The target was a bacterial release factor glutamine methyltransferase: MKGMNEAELLFTEVLGYGRVGLYQNRHLLLDEAQSSLIASVLKRRVRGEPLPYILGKTEFMGLHFIVNRCVLIPRPETEILIETALKYVTKSPNHQITRLNILDLGTGSGCIAVSLAKFLPNTTITATDISEEAIEIARQNALINNVEINFLCSDLFNNLKLRTSRFGLIVSNPPYVRRQDLNSLQPEISYEPGIALDGGQDGMDFYRRIIRDVPDHLEEKGFLIIEIGYAQSGPIRKLFEKSGFLEIIDIVKDYNNIDRVIVARKNLR

The starting binder was a nanobody: QLQLVESGGGLVQAGGSMRLSCAASRNEFPGYMGWHRQAPGKQRELVAKIKYQKINYADSVKGRFTISRDNTKNTVYLQMNSLKVEDTAVYYCAARTGRTRQTYWGQGTQVTVSS

Let's begin with the site, numbering each chain sequentially rather than by antibody convention. A target helix carrying Glu79, Glu83, Leu86 and Lys87 met all three binding loops. CDR2 also reached the target's Met61, Gly62, Leu63 and Phe119, while CDR3 reached its Val252 and Tyr255. Every structure and outcome here was computed, and none came from an experiment.

## Candidate 1

We start in CDR3 with Arg101 to Lys, where the arginine rested against the target's Tyr255. The predicted consequence for complex formation: essentially no difference. Lysine, also long and positive, kept that contact and hydrogen-bonded to the same tyrosine. The starting design remained our best so far, the incumbent.

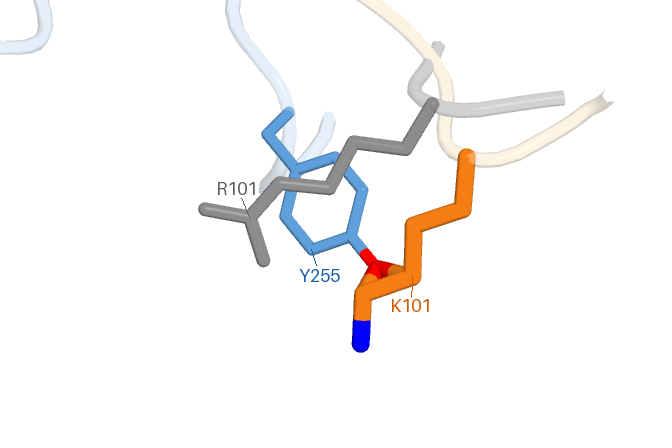
Arg101 to Lys beside Tyr255, with the old side chain gray, the new one orange and the target blue. Throughout, dashed lines are the polar contacts of just the one model drawn; the text counts only contacts that most of the models share.

## Candidate 2

Next came Gln53 to Asp with Thr97 to Ser. The glutamine lay against the target's Gly62, Leu63 and Phe119; the threonine grazed its Glu83. Basically, the pair pushed predicted binding sharply downward. No reliable pose emerged. A charge may have been unwelcome on that greasy patch, but neither replacement was tested alone.

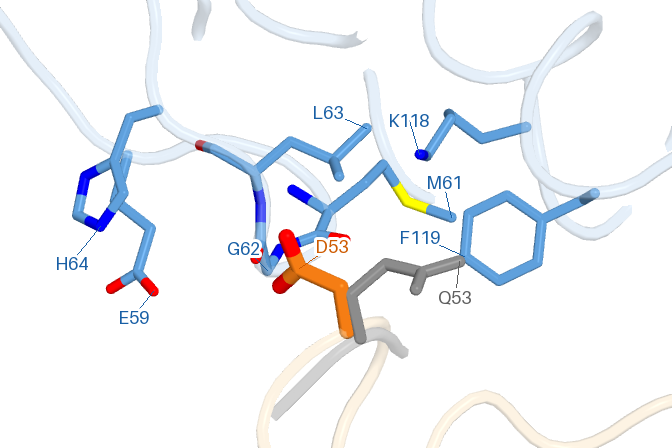
Gln53 to Asp, overlaid on the earlier pose, near target Gly62, Leu63 and Phe119.

## Candidate 3

Tyr52 to Leu changed a CDR2 residue that touched the target's Met61, Glu79 and Phe119 and both packed against and hydrogen-bonded to its Glu83. Per the model, binding moved far below the incumbent's. The binder could not be placed with confidence, perhaps because leucine lacked the ring's reach.

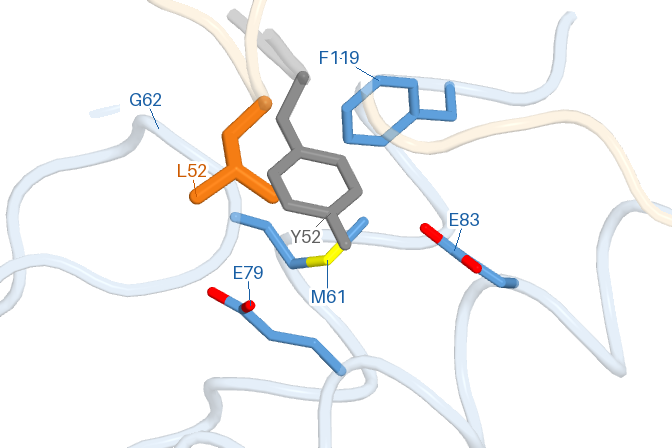
Tyr52 to Leu, overlaid on the earlier pose, among target Met61, Glu79, Glu83 and Phe119.

## Candidate 4

Over in CDR1, Arg26 to Glu swapped out a residue hydrogen-bonded to the backbone of target Thr90. As for this binder, it was predicted to hold on far more loosely, with no dependable pose. Glutamate cannot donate arginine's hydrogen bonds and carries the opposite charge; either could have mattered.

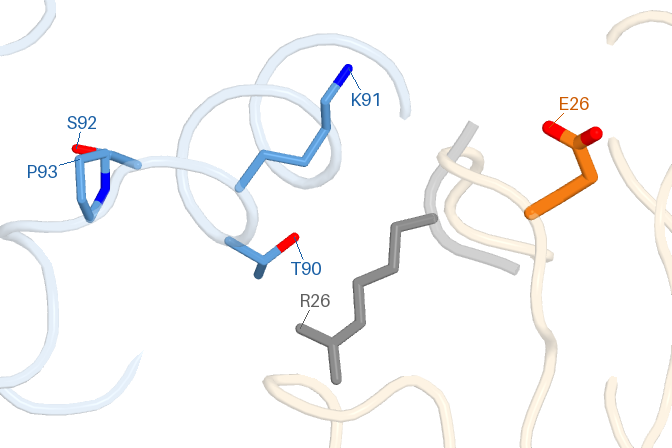
Arg26 to Glu near target Thr90 and Lys91.

## Candidate 5

Tyr52 to Ile took us back to the ring between the target's Met61, Glu83 and Phe119. The computed consequence for the complex: a large loss. Again the placement was uncertain, suggesting that hydrophobicity alone was not enough here.

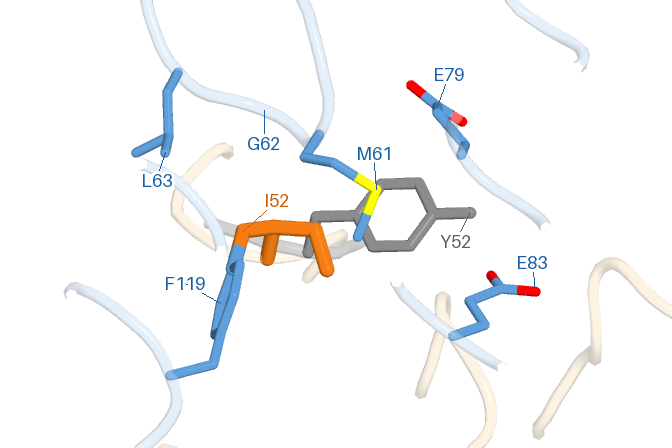
Tyr52 to Ile among target Met61, Glu83 and Phe119.

## Candidate 6

This candidate combined Gly31 to Arg with Tyr52 to His. Both old residues hydrogen-bonded to target Glu83, the glycine through its backbone. In short, the pair drove modelled binding steeply downward, leaving no trustworthy pose. Arginine might have crowded CDR1, or histidine underfilled the tyrosine's space; this pair could not tell us which.

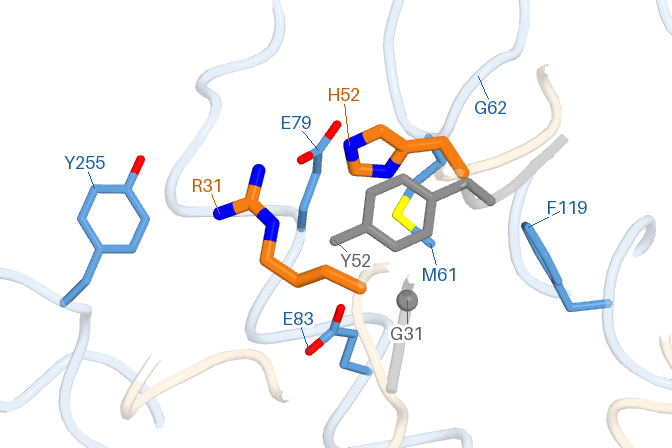
Gly31 to Arg and Tyr52 to His, overlaid on the earlier pose, near target Met61, Glu83 and Phe119.

## Candidate 7

Now take Gln53 to Pro, at the CDR2 contact with target Gly62, Leu63 and Phe119. According to the model, binding fell far below the incumbent's. There was no convincing pose to inspect, but proline restricts the backbone and may have distorted the loop.

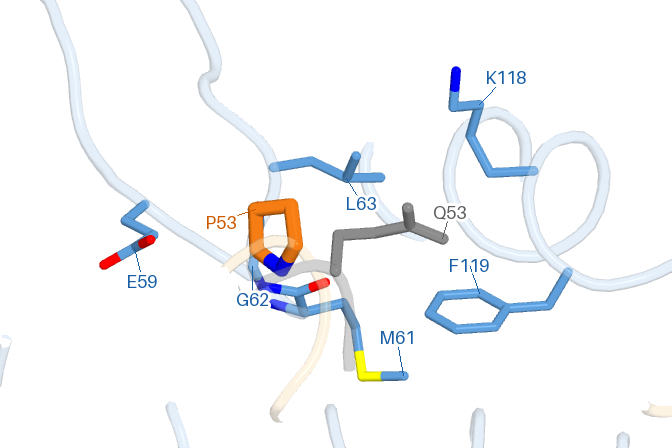
Gln53 to Pro, overlaid on the earlier pose, beside target Gly62, Leu63 and Phe119.

## Candidate 8

Gln53 to Val put a short, branched side chain where glutamine had met that same patch. This binder was predicted to grip more tightly, and it became the incumbent. Valine touched the same three target residues, so the likely explanation was a better chemical match: a nonpolar group against leucine and phenylalanine, with no amide to strip of water.

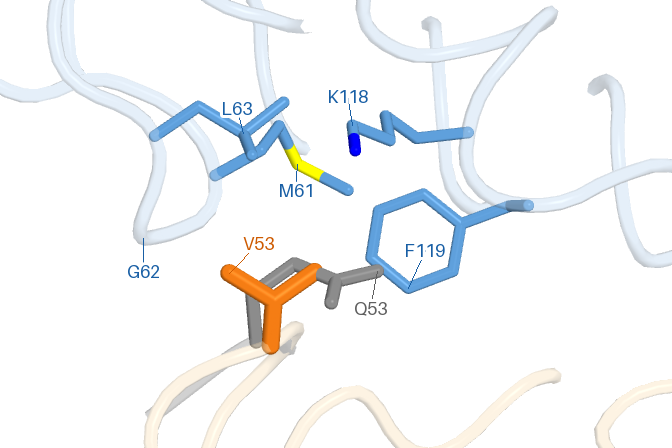
Gln53 to Val beside target Gly62, Leu63 and Phe119.

## Candidate 9

With Val53 carried forward, we came to Lys54 to Ile. The lysine formed a salt bridge with target Glu59 and leaned on target Gly62. The predicted effect on complex formation: a large loss.

Isoleucine kept only the glycine contact. Elsewhere, binder Tyr52 left target Glu79, and binder Arg99 lost its backbone hydrogen bond to target Tyr255. The charge pair had probably helped seat the whole binder.

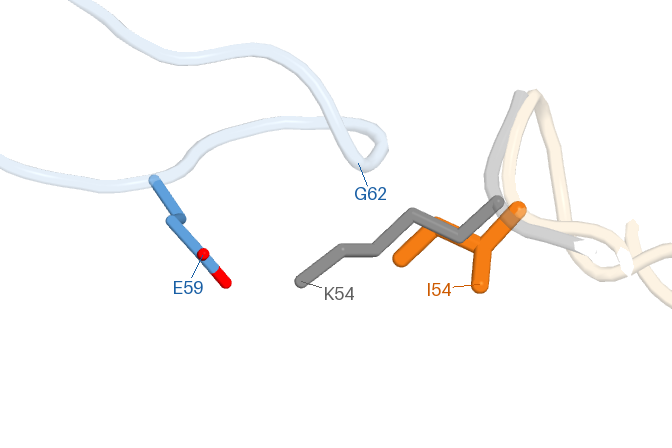
Lys54 to Ile beside target Glu59 and Gly62.

## Candidate 10

Thr97 to Tyr enlarged a CDR3 residue that only brushed target Glu83. Basically, it pushed expected binding downward.

The tyrosine found no lasting partner, yet other contacts shifted. Among them, binder Arg99 gained a salt bridge to target Glu79, while binder Asn27 lost its hydrogen bond to target Lys87 and binder Tyr52 stopped packing against target Glu79 and Glu83. The added bulk may have displaced neighbouring loops.

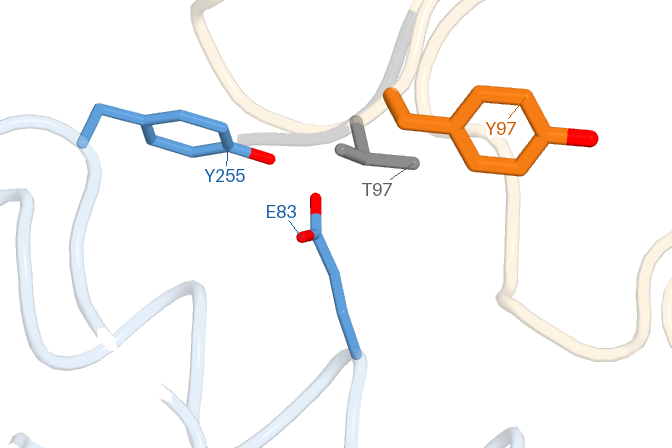
Thr97 to Tyr near target Glu83 and Tyr255.

## Candidate 11

Gly98 to Thr arrived with Arg101 to Val. The glycine's backbone hydrogen-bonded to target Glu83, and the arginine lay against target Tyr255. Per the model, binding moved downward from the incumbent's.

Both contacts survived, and threonine added a hydrogen bond to the same glutamate. However, binder Tyr52 lost target Glu79, and binder Arg99 lost its backbone bond to target Tyr255. Either branched newcomer could have strained CDR3.

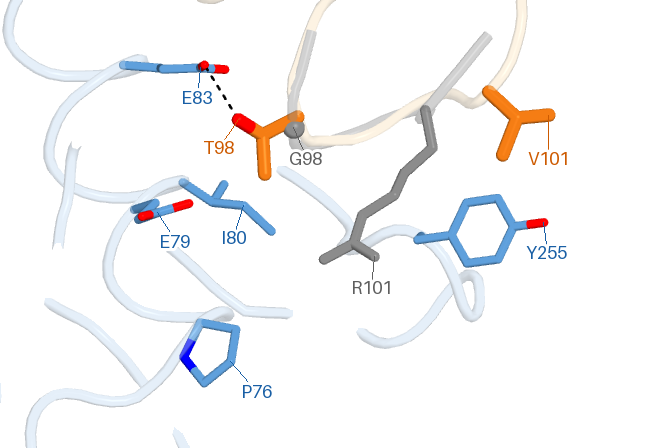
Gly98 to Thr and Arg101 to Val near target Glu79, Glu83 and Tyr255.

## Candidate 12

Gly98 to Ser revisited that backbone contact, alongside Thr100 to Val, where threonine skimmed target Tyr255. As for this pairing, it was predicted to bind much like the incumbent, which stayed. Serine added a second hydrogen bond to target Glu83, and valine made no stable contact. Perhaps the new bond merely replaced one with water.

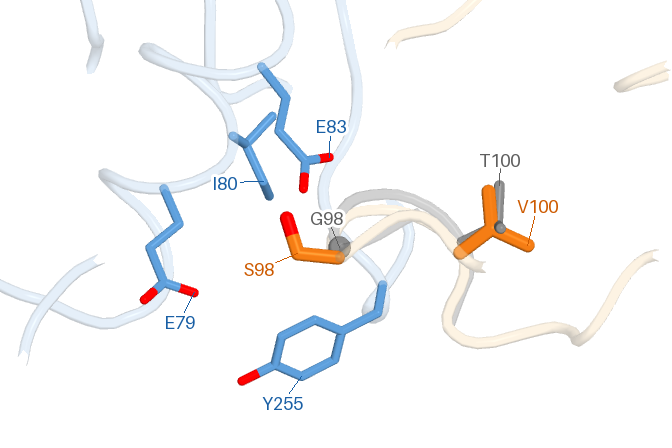
Gly98 to Ser and Thr100 to Val near target Glu83 and Tyr255.

## Candidate 13

Here Tyr52 to His came alone, changing the ring that bridged target Met61, Glu79, Glu83 and Phe119. Its modelled consequence for the complex: a large loss, without a credible pose. So histidine did not need the accompanying replacement at binder position 31 to fare badly. Its ring was probably too small or too polar.

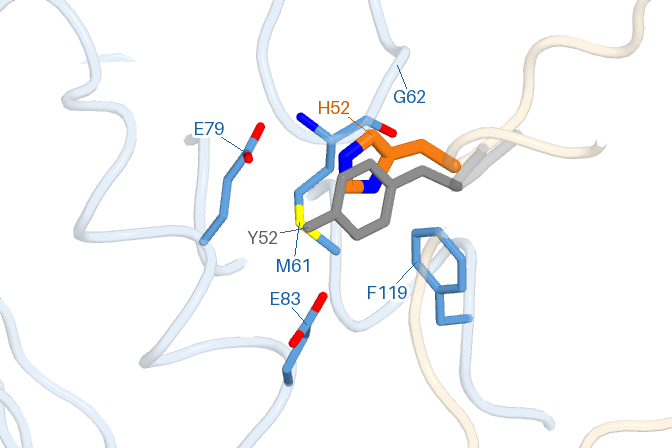
Tyr52 to His, overlaid on the earlier pose, among target Met61, Glu79, Glu83 and Phe119.

## Candidate 14

Tyr52 to Trp changed that same ring, together with Arg99 to His. The arginine touched target Val252 and shared a backbone hydrogen bond with target Tyr255. Put simply, the pair pushed predicted binding upward, and both joined Val53 in the incumbent.

Tryptophan contacted the target's Met61, Glu83, Phe119 and now Leu86, without the tyrosine's hydrogen bond or its contact with target Glu79. Histidine kept the arginine's contacts and added target Ile80, while binder Phe29 slipped off target Glu83. Broader nonpolar contact plausibly helped, though we cannot credit either replacement separately.

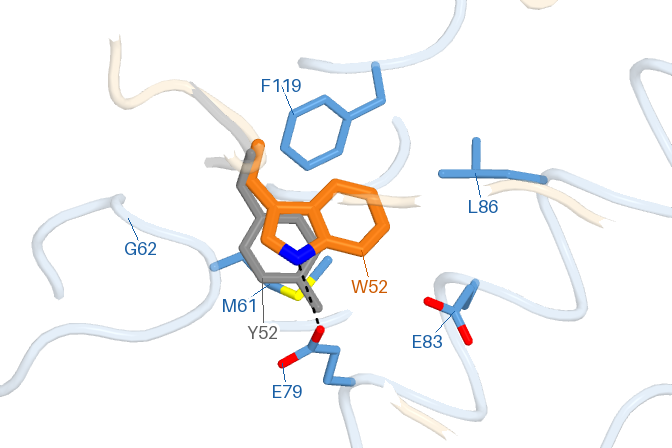
Tyr52 to Trp among target Met61, Glu83, Leu86 and Phe119.

## Candidate 15

On that background, Gly98 to Ala added a methyl group where the backbone bonded to target Glu83. Per the model, binding moved upward, making this the incumbent. Alanine kept the bond and settled against target Glu79, probably filling a small gap.

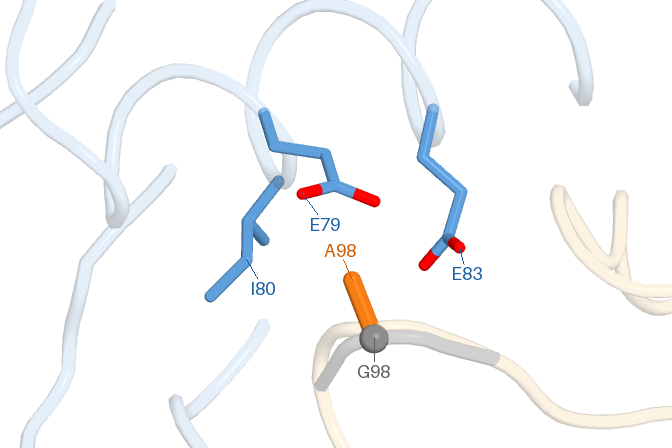
Gly98 to Ala beside target Glu79, Ile80 and Glu83.

That last candidate was the best overall, predicted to bind far better than the start. It carried Trp52, Val53, Ala98 and His99: QLQLVESGGGLVQAGGSMRLSCAASRNEFPGYMGWHRQAPGKQRELVAKIKWVKINYADSVKGRFTISRDNTKNTVYLQMNSLKVEDTAVYYCAARTAHTRQTYWGQGTQVTVSS

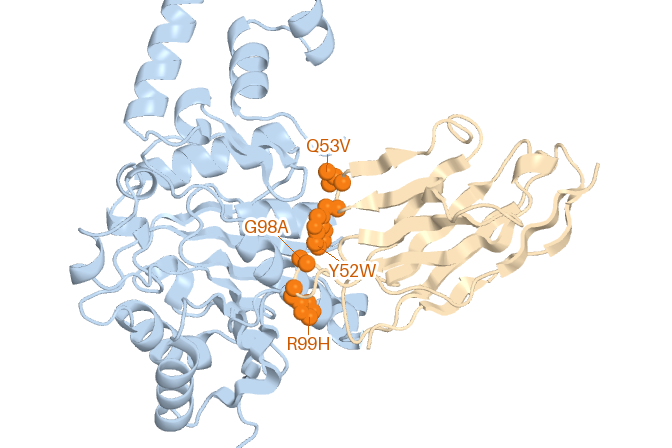
The final complex, with the target pale blue, the binder pale orange and side chains that differ from the start as orange spheres.

So what did this target want? In the binder's CDR2, the predictions favored a large aromatic at 52, a compact nonpolar side chain at 53, and lysine at 54 opposite target Glu59. In the final complex, the tryptophan also packed against and hydrogen-bonded to target Glu79.

In CDR3, they favored a small residue at 98, best of all alanine, and a residue at 99 that touched the target's Ile80 and Val252 while holding the backbone of its Tyr255, as histidine did. Arginine and lysine served about equally at 101. In CDR1, Arg26, Asn27 and Phe29 held the target helix, with framework Asn71 and Thr72 reaching target Phe119 and Pro121.

The predictions argued against smaller side chains at binder position 52, proline and possibly aspartate at 53, losing the charge at 54, reversing it at 26, and bulk at 97. Extra hydrogen bonds were no guarantee of a gain; the favored designs paired well-fitted nonpolar contacts with the existing salt bridge.